The stretch of target that this binder covers is a greasy patch with an acidic edge. The target is an SMI1/KNR4 family protein from an unclassified Lactobacillus. At one end of the patch sit Y17 and F19; V38 and L39 lie in the middle, with S42 close by; L79, C87 and I88 continue it. At the edge, D33, D92 and D94 bring negative charge, next to W112.

Target sequence: MIEFVHLKINPSFDNKYVFAECFFQFGDVVIGDPDVRVLADSLKLSFDDAILRLNHQDNIFCNEENLVNQLSILSEDVLKNTVLPTCIESFDGDIGFFIYYNKQEFLVIKAWGTEDFMFIQMSKADYLKQLEQAVKEL

The binder is a small helical protein of 79 residues.

Starting binder sequence: RRGGRALRKLMIFLAPFFDDEDLRFMAENFSFQQGDLILHFAGRYSPDASDEEIEDFVKEFFSDEEIAEALLSILRRAR

Backbone model:
Amino acid sequence: MIEFVHLKINPSFDNKYVFAECFFQFGDVVIGDPDVRVLADSLKLSFDDAILRLNHQDNIFCNEENLVNQLSILSEDVLKNTVLPTCIESFDGDIGFFIYYNKQEFLVIKAWGTEDFMFIQMSKADYLKQLEQAVKEL
Amino acid sequence: RRGGRALRKLMIFLAPFFDDEDLRFMAENFSFQQGDLILHFAGRYSPDASDEEIEDFVKEFFSDEEIAEALLSILRRAR
Repeated sequence: MIEFVHLKINPSFDNKYVFAECFFQFGDVVIGDPDVRVLADSLKLSFDDAILRLNHQDNIFCNEENLVNQLSILSEDVLKNTVLPTCIESFDGDIGFFIYYNKQEFLVIKAWGTEDFMFIQMSKADYLKQLEQAVKEL
Repeated sequence: RRGGRALRKLMIFLAPFFDDEDLRFMAENFSFQQGDLILHFAGRYSPDASDEEIEDFVKEFFSDEEIAEALLSILRRAR
């Protein structure tokens, strides 16, 4: 299991405001922006939304013949298909979605500003567990 | 600026509280973090915020004097 969520919580001096910095790390690839600080409550809502969206998404099936076309289609409507937190600057512009390929689940990611997709063998359940753990810390 | 979608969405959420001229000023001069703070402040306190509460908020998070004075005026008008 890849532990990919990196989260730092920063209360303001008087504790009236709580800020968070968050990104995902998959090997050499960073999804999200480590330098972005947002309100922790806003990030929590964004994570809750991603969890809800993933629990209600249809499965996306790919094979060698349709893979390129399916990635293109999924990339055209990122907000509908994404498993990343949305409406938050931390992950704005990054792409992430799940596919089934060769009876295995893959998280398919592309960092903002890059050209290539990375395929990570990971179950939806493992991904959700780490988002849920991050929500508990927020 | 990354993809810009989060900032555009933020301006839509701010729109019920501010007029178009003030929204444009915010979009041109504030980071996402600053806009997020304003949304939190406006959504929670705007109808009932005292002048002191507005001044304390602006002083804490907005260090540029010209920008801060403009924001004070915007927040006072939005009540």

Its first helix and the loop before it lie along the acidic edge. There R2 forms salt bridges with the target's D33 and D94, while R5 and A6 hydrogen-bond to D92 through their backbones. Helix 3 crosses the middle with F32, Q33, D36, L37 and H40, and helix 4 brings F57 and F61 to Y17. Structures and binding changes alike come from a computational model that scores predicted interfaces; nothing here was measured.

## R5K/E60M

Relative to the starting design, R5K/E60M was predicted to make the binder a much poorer binder of the target. Binder R5, in helix 1, had packed on L79, and E60, in helix 4, had sat near the target's D14, a like charge. The model found no reliable placement for the variant, so its new contacts are unknown. Lysine keeps the positive charge and E60M removes a repulsion, so simple charge counting does not explain the loss, nor can it be split between the two. The start remained the best design so far.

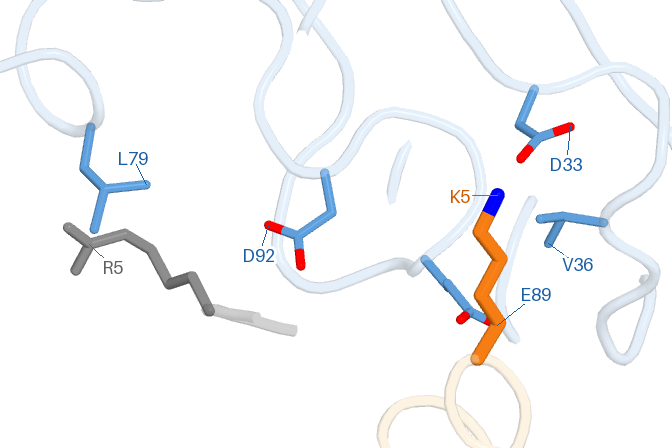
R5K, with the new side chain in orange, the old in gray and target residues including L79, E89 and D92 in blue, laid onto the earlier design's pose. Throughout, dashed lines are the polar contacts of just the one model drawn; the description keeps to bonds found in a majority of the models.

## R5M

This design tested R5M alone, and it was predicted to bind more weakly than the best design so far, by a plain margin. R5 had packed on L79 while its backbone hydrogen-bonded to D92. With methionine, the docking could not be predicted with confidence. Methionine is long and greasy enough for L79 but has no charge to offer the acidic surroundings, which may be part of the reason. The arginine stayed.

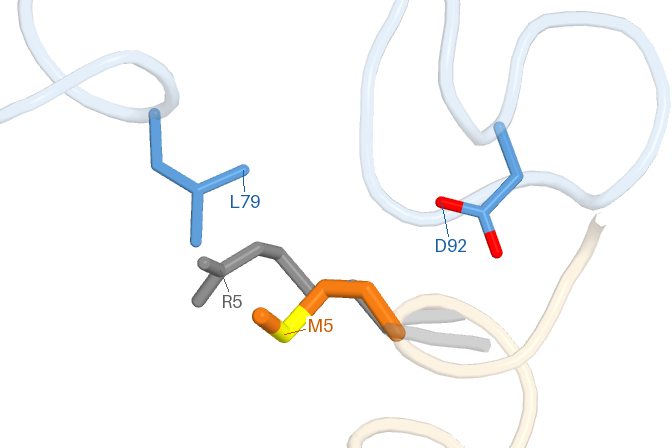
R5M beside the target's L79 and D92.

## D36V

Binding strength for the D36V variant was predicted to be far lower than for the best design so far. D36, in the middle of helix 3, had packed on the target's L39 and hydrogen-bonded with S42. No trustworthy pose emerged for the valine version. Valine's side chain cannot hydrogen-bond, so the likely cost is a lost partner for S42. D36 was kept.

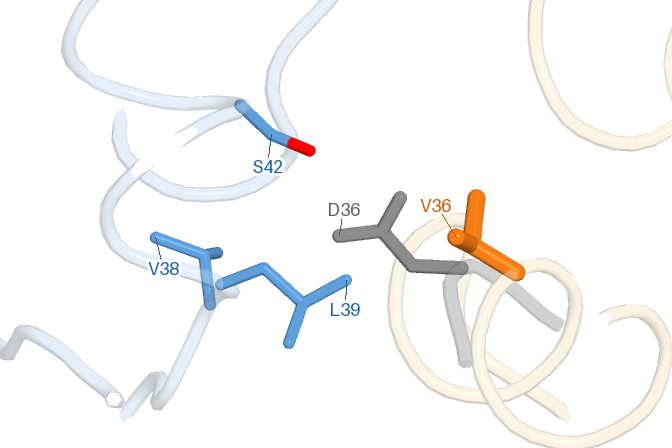
D36V near the target's V38, L39 and S42.

## F61W

Bearing the F61W replacement, the binder was predicted to bind the target far less strongly. F61, in helix 4, had packed on Y17 and F19, an aromatic side chain against two others. Tryptophan is also aromatic, yet the model could not place this variant dependably. Its larger size may be the difficulty, though without a reliable pose that is only an inference. The best design so far did not change.

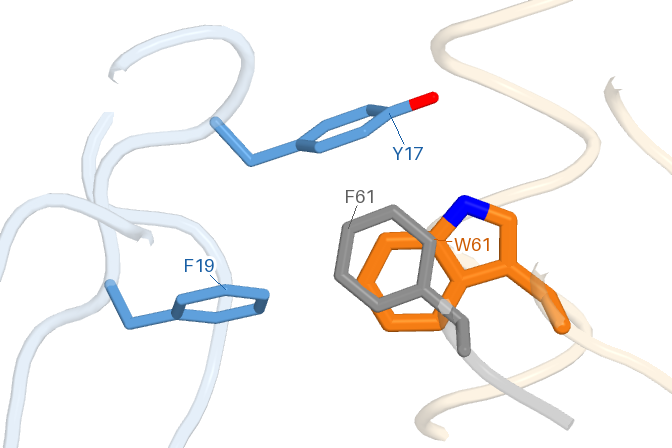
F61W against the target's Y17 and F19.

## R1I/D36L

Relative to the best design so far, R1I/D36L was predicted to make the binder a much poorer binder of the target. R1, in the opening loop, had only grazed W112, whereas D36 had packed on L39 and hydrogen-bonded with S42. The variant's docking was left uncertain. Leucine, like valine, cannot replace that hydrogen bond, which may explain much of the drop, but R1I came with it and cannot be ruled out. Neither replacement was carried forward.

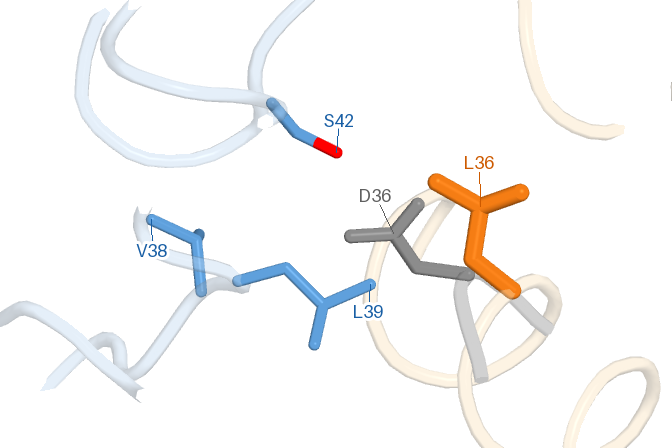
D36L near the target's V38, L39 and S42.

## F32R

This design carried F32R, and it was predicted to bind far more weakly than the best design so far. F32, in helix 3, had packed on V38, I88 and E89. The arginine version gave no dependable pose. A positive charge might have suited E89, but it probably sat poorly against the greasy V38 and I88. F32 stayed in place.

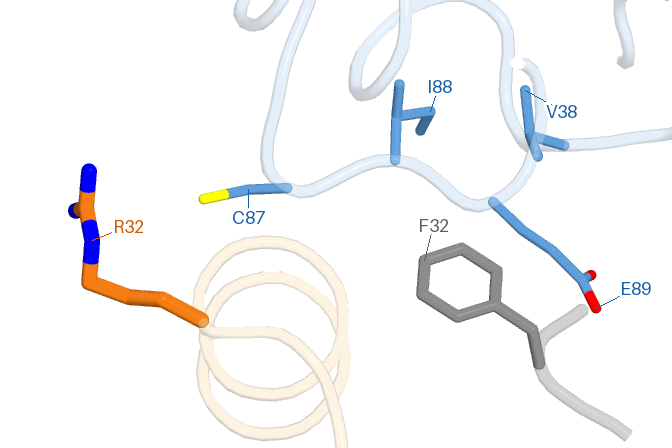
F32R near the target's V38, C87, I88 and E89, laid onto the earlier design's pose.

## K9M/I12A

Binding strength for the K9M/I12A variant was predicted to be higher than for the best design so far, by a plain margin. In helix 1, K9 had packed on C87; M9 packed on both C87 and L79. I12 had no steady contact with the target, and neither did A12. Nearby, the binder's F13 gained packing on C87, while R2 lost its packing on D92 and Q33 lost F19. An uncharged, flexible methionine plausibly suits this greasy spot better than lysine, but the pair was never separated. Both replacements were carried forward in the new best design so far.

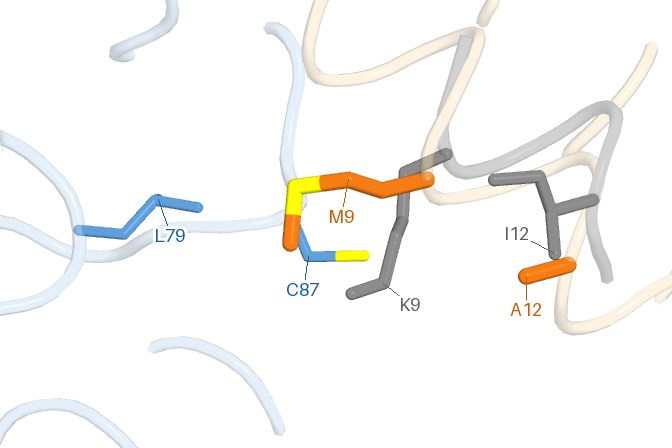
K9M and I12A near the target's L79 and C87.

## R2D/R5Q

Bearing the R2D/R5Q replacements, the binder was predicted to bind the target far less strongly. R2 had packed on G32, D33 and W112, formed a salt bridge with D94 and used its side chain to hydrogen-bond to the backbone of D92. D2 kept only W112. Q5 still packed on L79, but the backbone hydrogen bond to D92 at that position was gone. Putting a negative charge among the target's acids is a likely cause of trouble, though R5Q may share the blame. The best design so far kept both arginines.

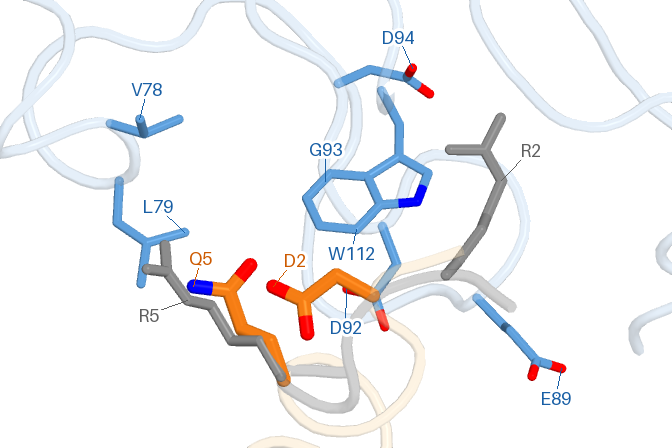
R2D and R5Q near the target's L79, D92, D94 and W112.

## R1F/A6R

Relative to the best design so far, R1F/A6R was predicted to make the binder a much poorer binder of the target. R1 had barely met W112. A6, in helix 1, had packed on I88 and D92, with its backbone hydrogen-bonded to D92. The model did not settle on a pose for the variant. Arginine is far bulkier than alanine, and a lack of room at position 6 is one possible reason; the effect of R1F is not separable. Neither was kept.

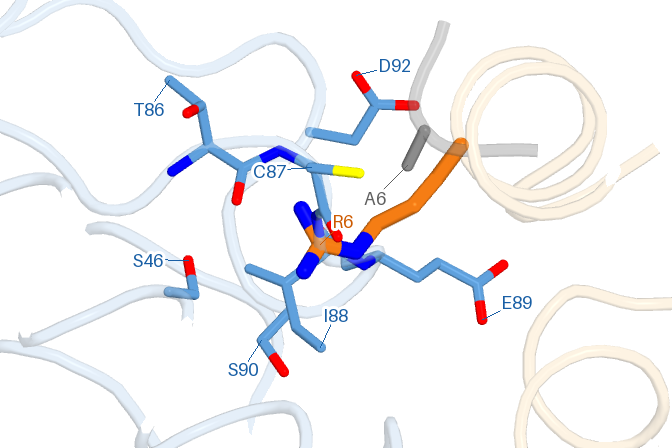
A6R near the target's C87, I88, E89 and D92, laid onto the earlier design's pose.

## R5E/A6E

This design combined R5E/A6E, and it was predicted to bind far more weakly than the best design so far. Both positions had hydrogen-bonded to D92 through their backbones, with R5 packing on L79 and A6 on I88 and D92. How the new version would dock remained unclear. Two added acids facing the target's E89 and D92 would be expected to repel, although the result does not show which mattered more. R5 and A6 stayed.

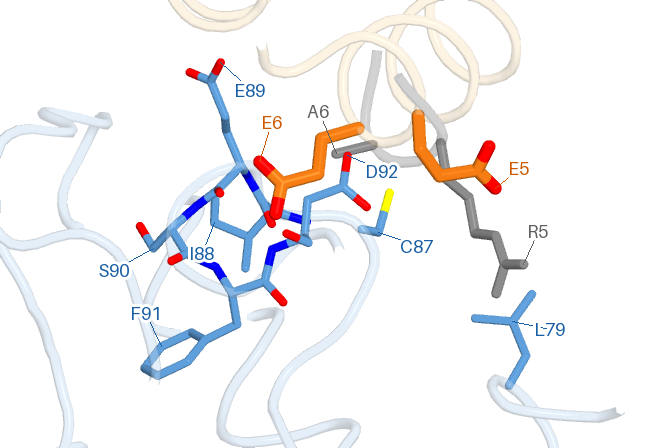
A6E and R5E near the target's L79, I88, E89 and D92, laid onto the earlier design's pose.

## Q33L

Binding strength for the Q33L variant was predicted to be higher than for the best design so far, by a plain margin. Q33, in helix 3, had used its side chain to hydrogen-bond to the backbone of R37. L33 gave that up and packed on F19, R37 and V38. There were other costs: D36 lost a hydrogen bond to the backbone of L39, L37 lost F19, and F57 lost Y17. The likeliest gain is greasy contact with F19 and V38. L33 joined M9 and A12 in the best design so far.

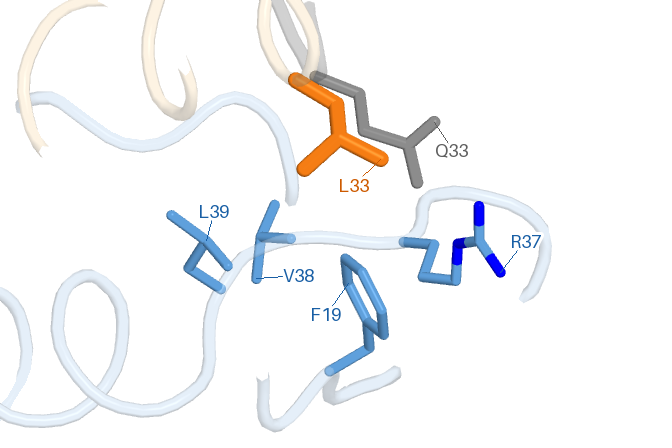
Q33L near the target's F19, R37, V38 and L39.

## R2S/R5Y

Bearing the R2S/R5Y replacements, the binder was predicted to bind the target far less strongly. By this stage R2 only brushed W112, while R5 still packed on L79 and its backbone hydrogen-bonded to D92. No pose could be trusted for the variant. Both replacements remove positive charge near an acidic edge, a plausible reason for the loss, though their shares are unknown. Both arginines remained.

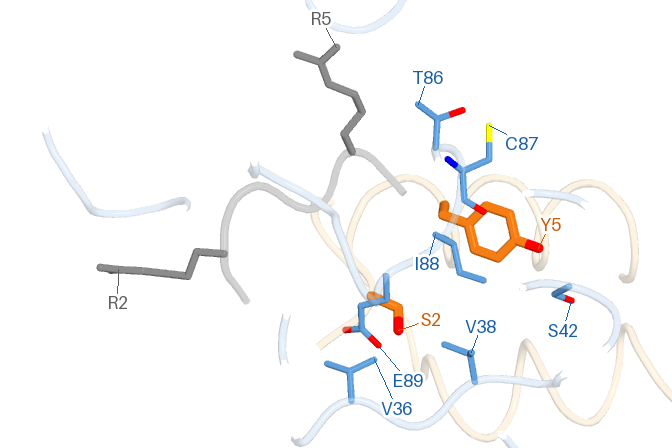
R2S and R5Y near the target's V38, C87, I88 and E89, laid onto the earlier design's pose.

## F32Y/I67N

Relative to the best design so far, F32Y/I67N was predicted to make the binder a much poorer binder of the target. F32 had packed on V38, I88 and E89; I67, in helix 5, had no steady target contact. The variant's placement was not predicted reliably. Tyrosine is still aromatic but adds a polar hydroxyl, which may be unwelcome beside V38 and I88. I67N could also have contributed, and neither was kept.

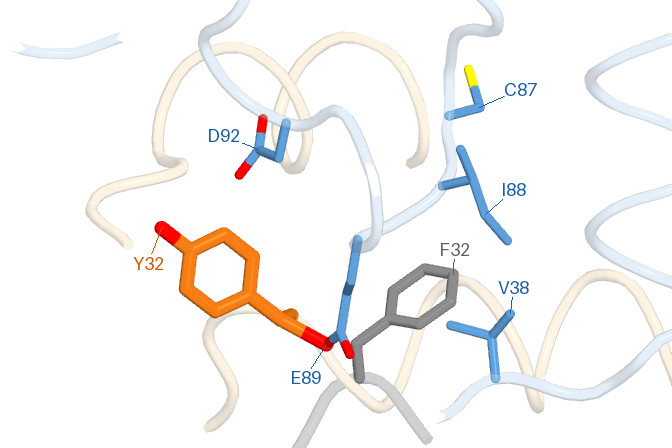
F32Y near the target's V38, C87, I88 and E89.

## F32Y/D64N

This design paired F32Y with D64N, and it was predicted to bind far more weakly than the best design so far. The binder shifted on the target. Y32 still packed on V38 and E89 but lost I88, while position 64, in a loop, had no steady contact before or after. The lost greasy contact with I88 fits the drop, without proving that F32Y alone caused it. F32 and D64 stayed.

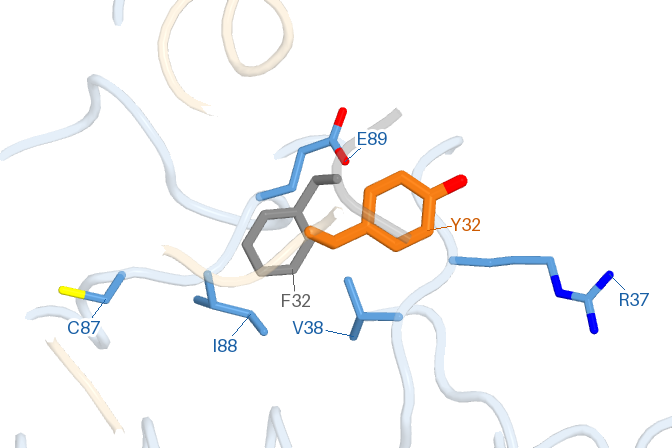
F32Y near the target's R37, V38, I88 and E89.

## G4E/F32Y

Binding strength for the G4E/F32Y variant was predicted to be far lower than for the best design so far. G4, in the opening loop, had lightly touched D92, and F32 had packed on V38, I88 and E89. In the shifted pose neither position held a steady contact, and F61 lost F19. An added negative charge near D92 may have helped push the binder away, but F32Y is an equally open suspect. Neither replacement was carried forward.

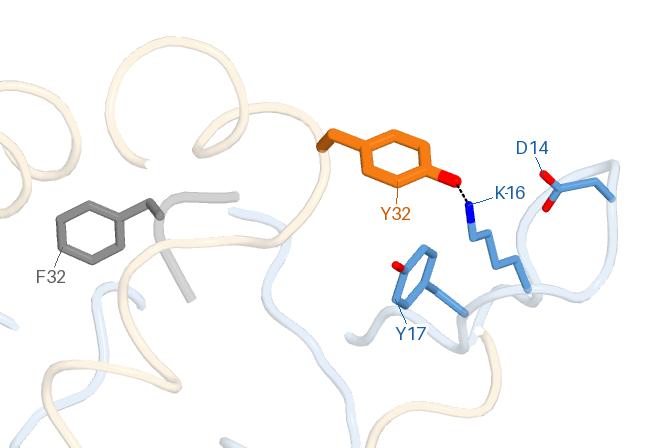
F32Y with the old binder laid onto the new pose, near the target's D14, K16 and Y17.

## D56E

Bearing the D56E replacement, the binder was predicted to bind the target far less strongly. Position 56, in helix 4, had no steady target contact with either residue, yet the whole pose shifted. Charge is unchanged and the side chain is only slightly longer, so the contacts do not explain the size of the loss. D56 stayed.

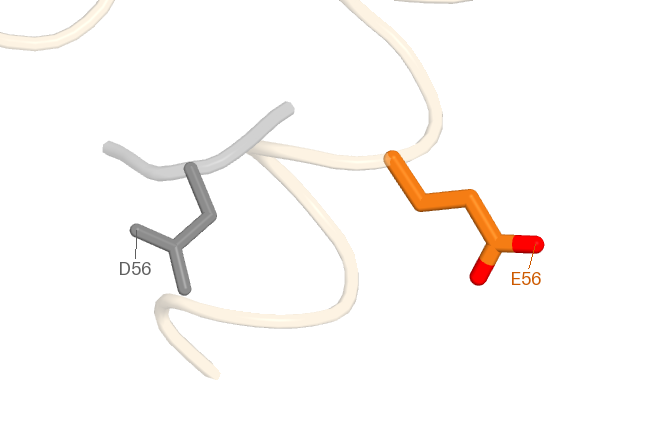
D56E with the old binder laid onto the new pose; no target residue is close enough to be drawn.

## L33I/F61L

Relative to the best design so far, L33I/F61L was predicted to make the binder a much poorer binder of the target. L33 had packed on F19, R37 and V38, and F61 on Y17 and F19. The model offered no firm pose for the new pair. Leucine at 61 gives up an aromatic ring that had faced two aromatic residues, a plausible cost, but L33I may matter too. L33 and F61 were retained.

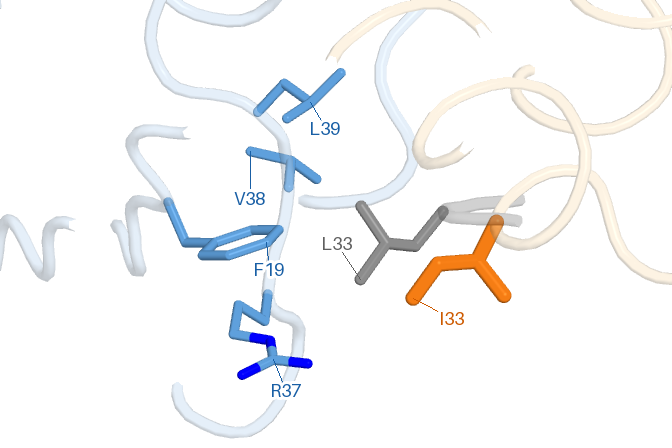
L33I near the target's F19, R37, V38 and L39, laid onto the earlier design's pose.

## S46N

This design carried S46N, and it was predicted to bind far more weakly than the best design so far. S46, in a loop, had no steady contact with the target, and the asparagine version had no reliable pose. Both side chains are polar and uncharged, so nothing in the contacts accounts for the drop. S46 stayed.

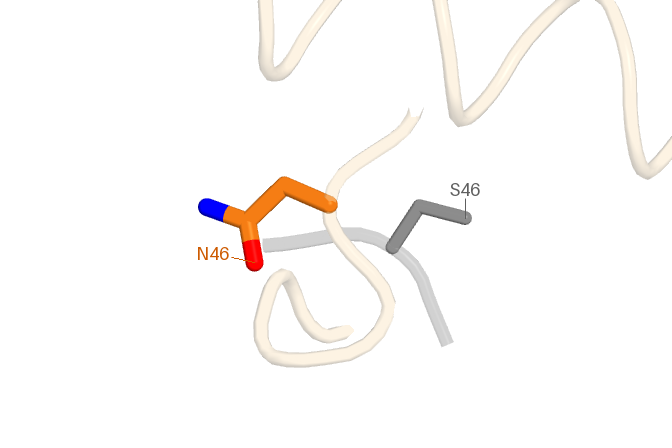
S46N laid onto the earlier design's pose; no target residue is close enough to be drawn.

## What this target wants from a binder

The best design overall was the one carrying K9M, I12A and Q33L, predicted to bind far more strongly than the start.

Final binder sequence: RRGGRALRMLMAFLAPFFDDEDLRFMAENFSFLQGDLILHFAGRYSPDASDEEIEDFVKEFFSDEEIAEALLSILRRAR

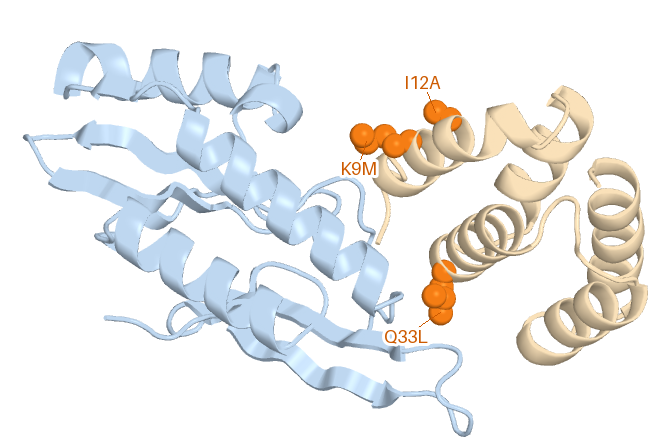
The whole final complex, target in pale blue and binder in pale orange, with the side chains that differ from the start as orange spheres.

The predictions favor a greasy core on helix 3. Position 33 wants leucine against F19 and V38: Q33L helped on its own. Position 32 favors phenylalanine over V38 and I88. Arginine there fared badly alone, and tyrosine fared badly in every pairing tried, though never tested by itself. Between them, D36 should keep its hydrogen bond with S42; valine alone, and leucine alongside R1I, were both predicted to be much worse.

On helix 4, F61 appears to need phenylalanine's size and ring against Y17 and F19. Tryptophan failed alone in the predictions, and leucine failed in company.

On helix 1, methionine at position 9 looks suited to L79 and C87, but its benefit was only seen together with I12A. Arginine is favored at position 5, where methionine alone was predicted to be worse and every other replacement came with a partner. A small residue is the safer choice at position 6, since both larger, charged ones fared badly in combinations.

Near D33, D92 and D94, added negative charge is best avoided, and positive charge at position 2 looks sensible, though that position was never tested alone. Finally, residues away from the interface are not free to change: D56E and S46N were each predicted to be costly for reasons the contacts do not reveal.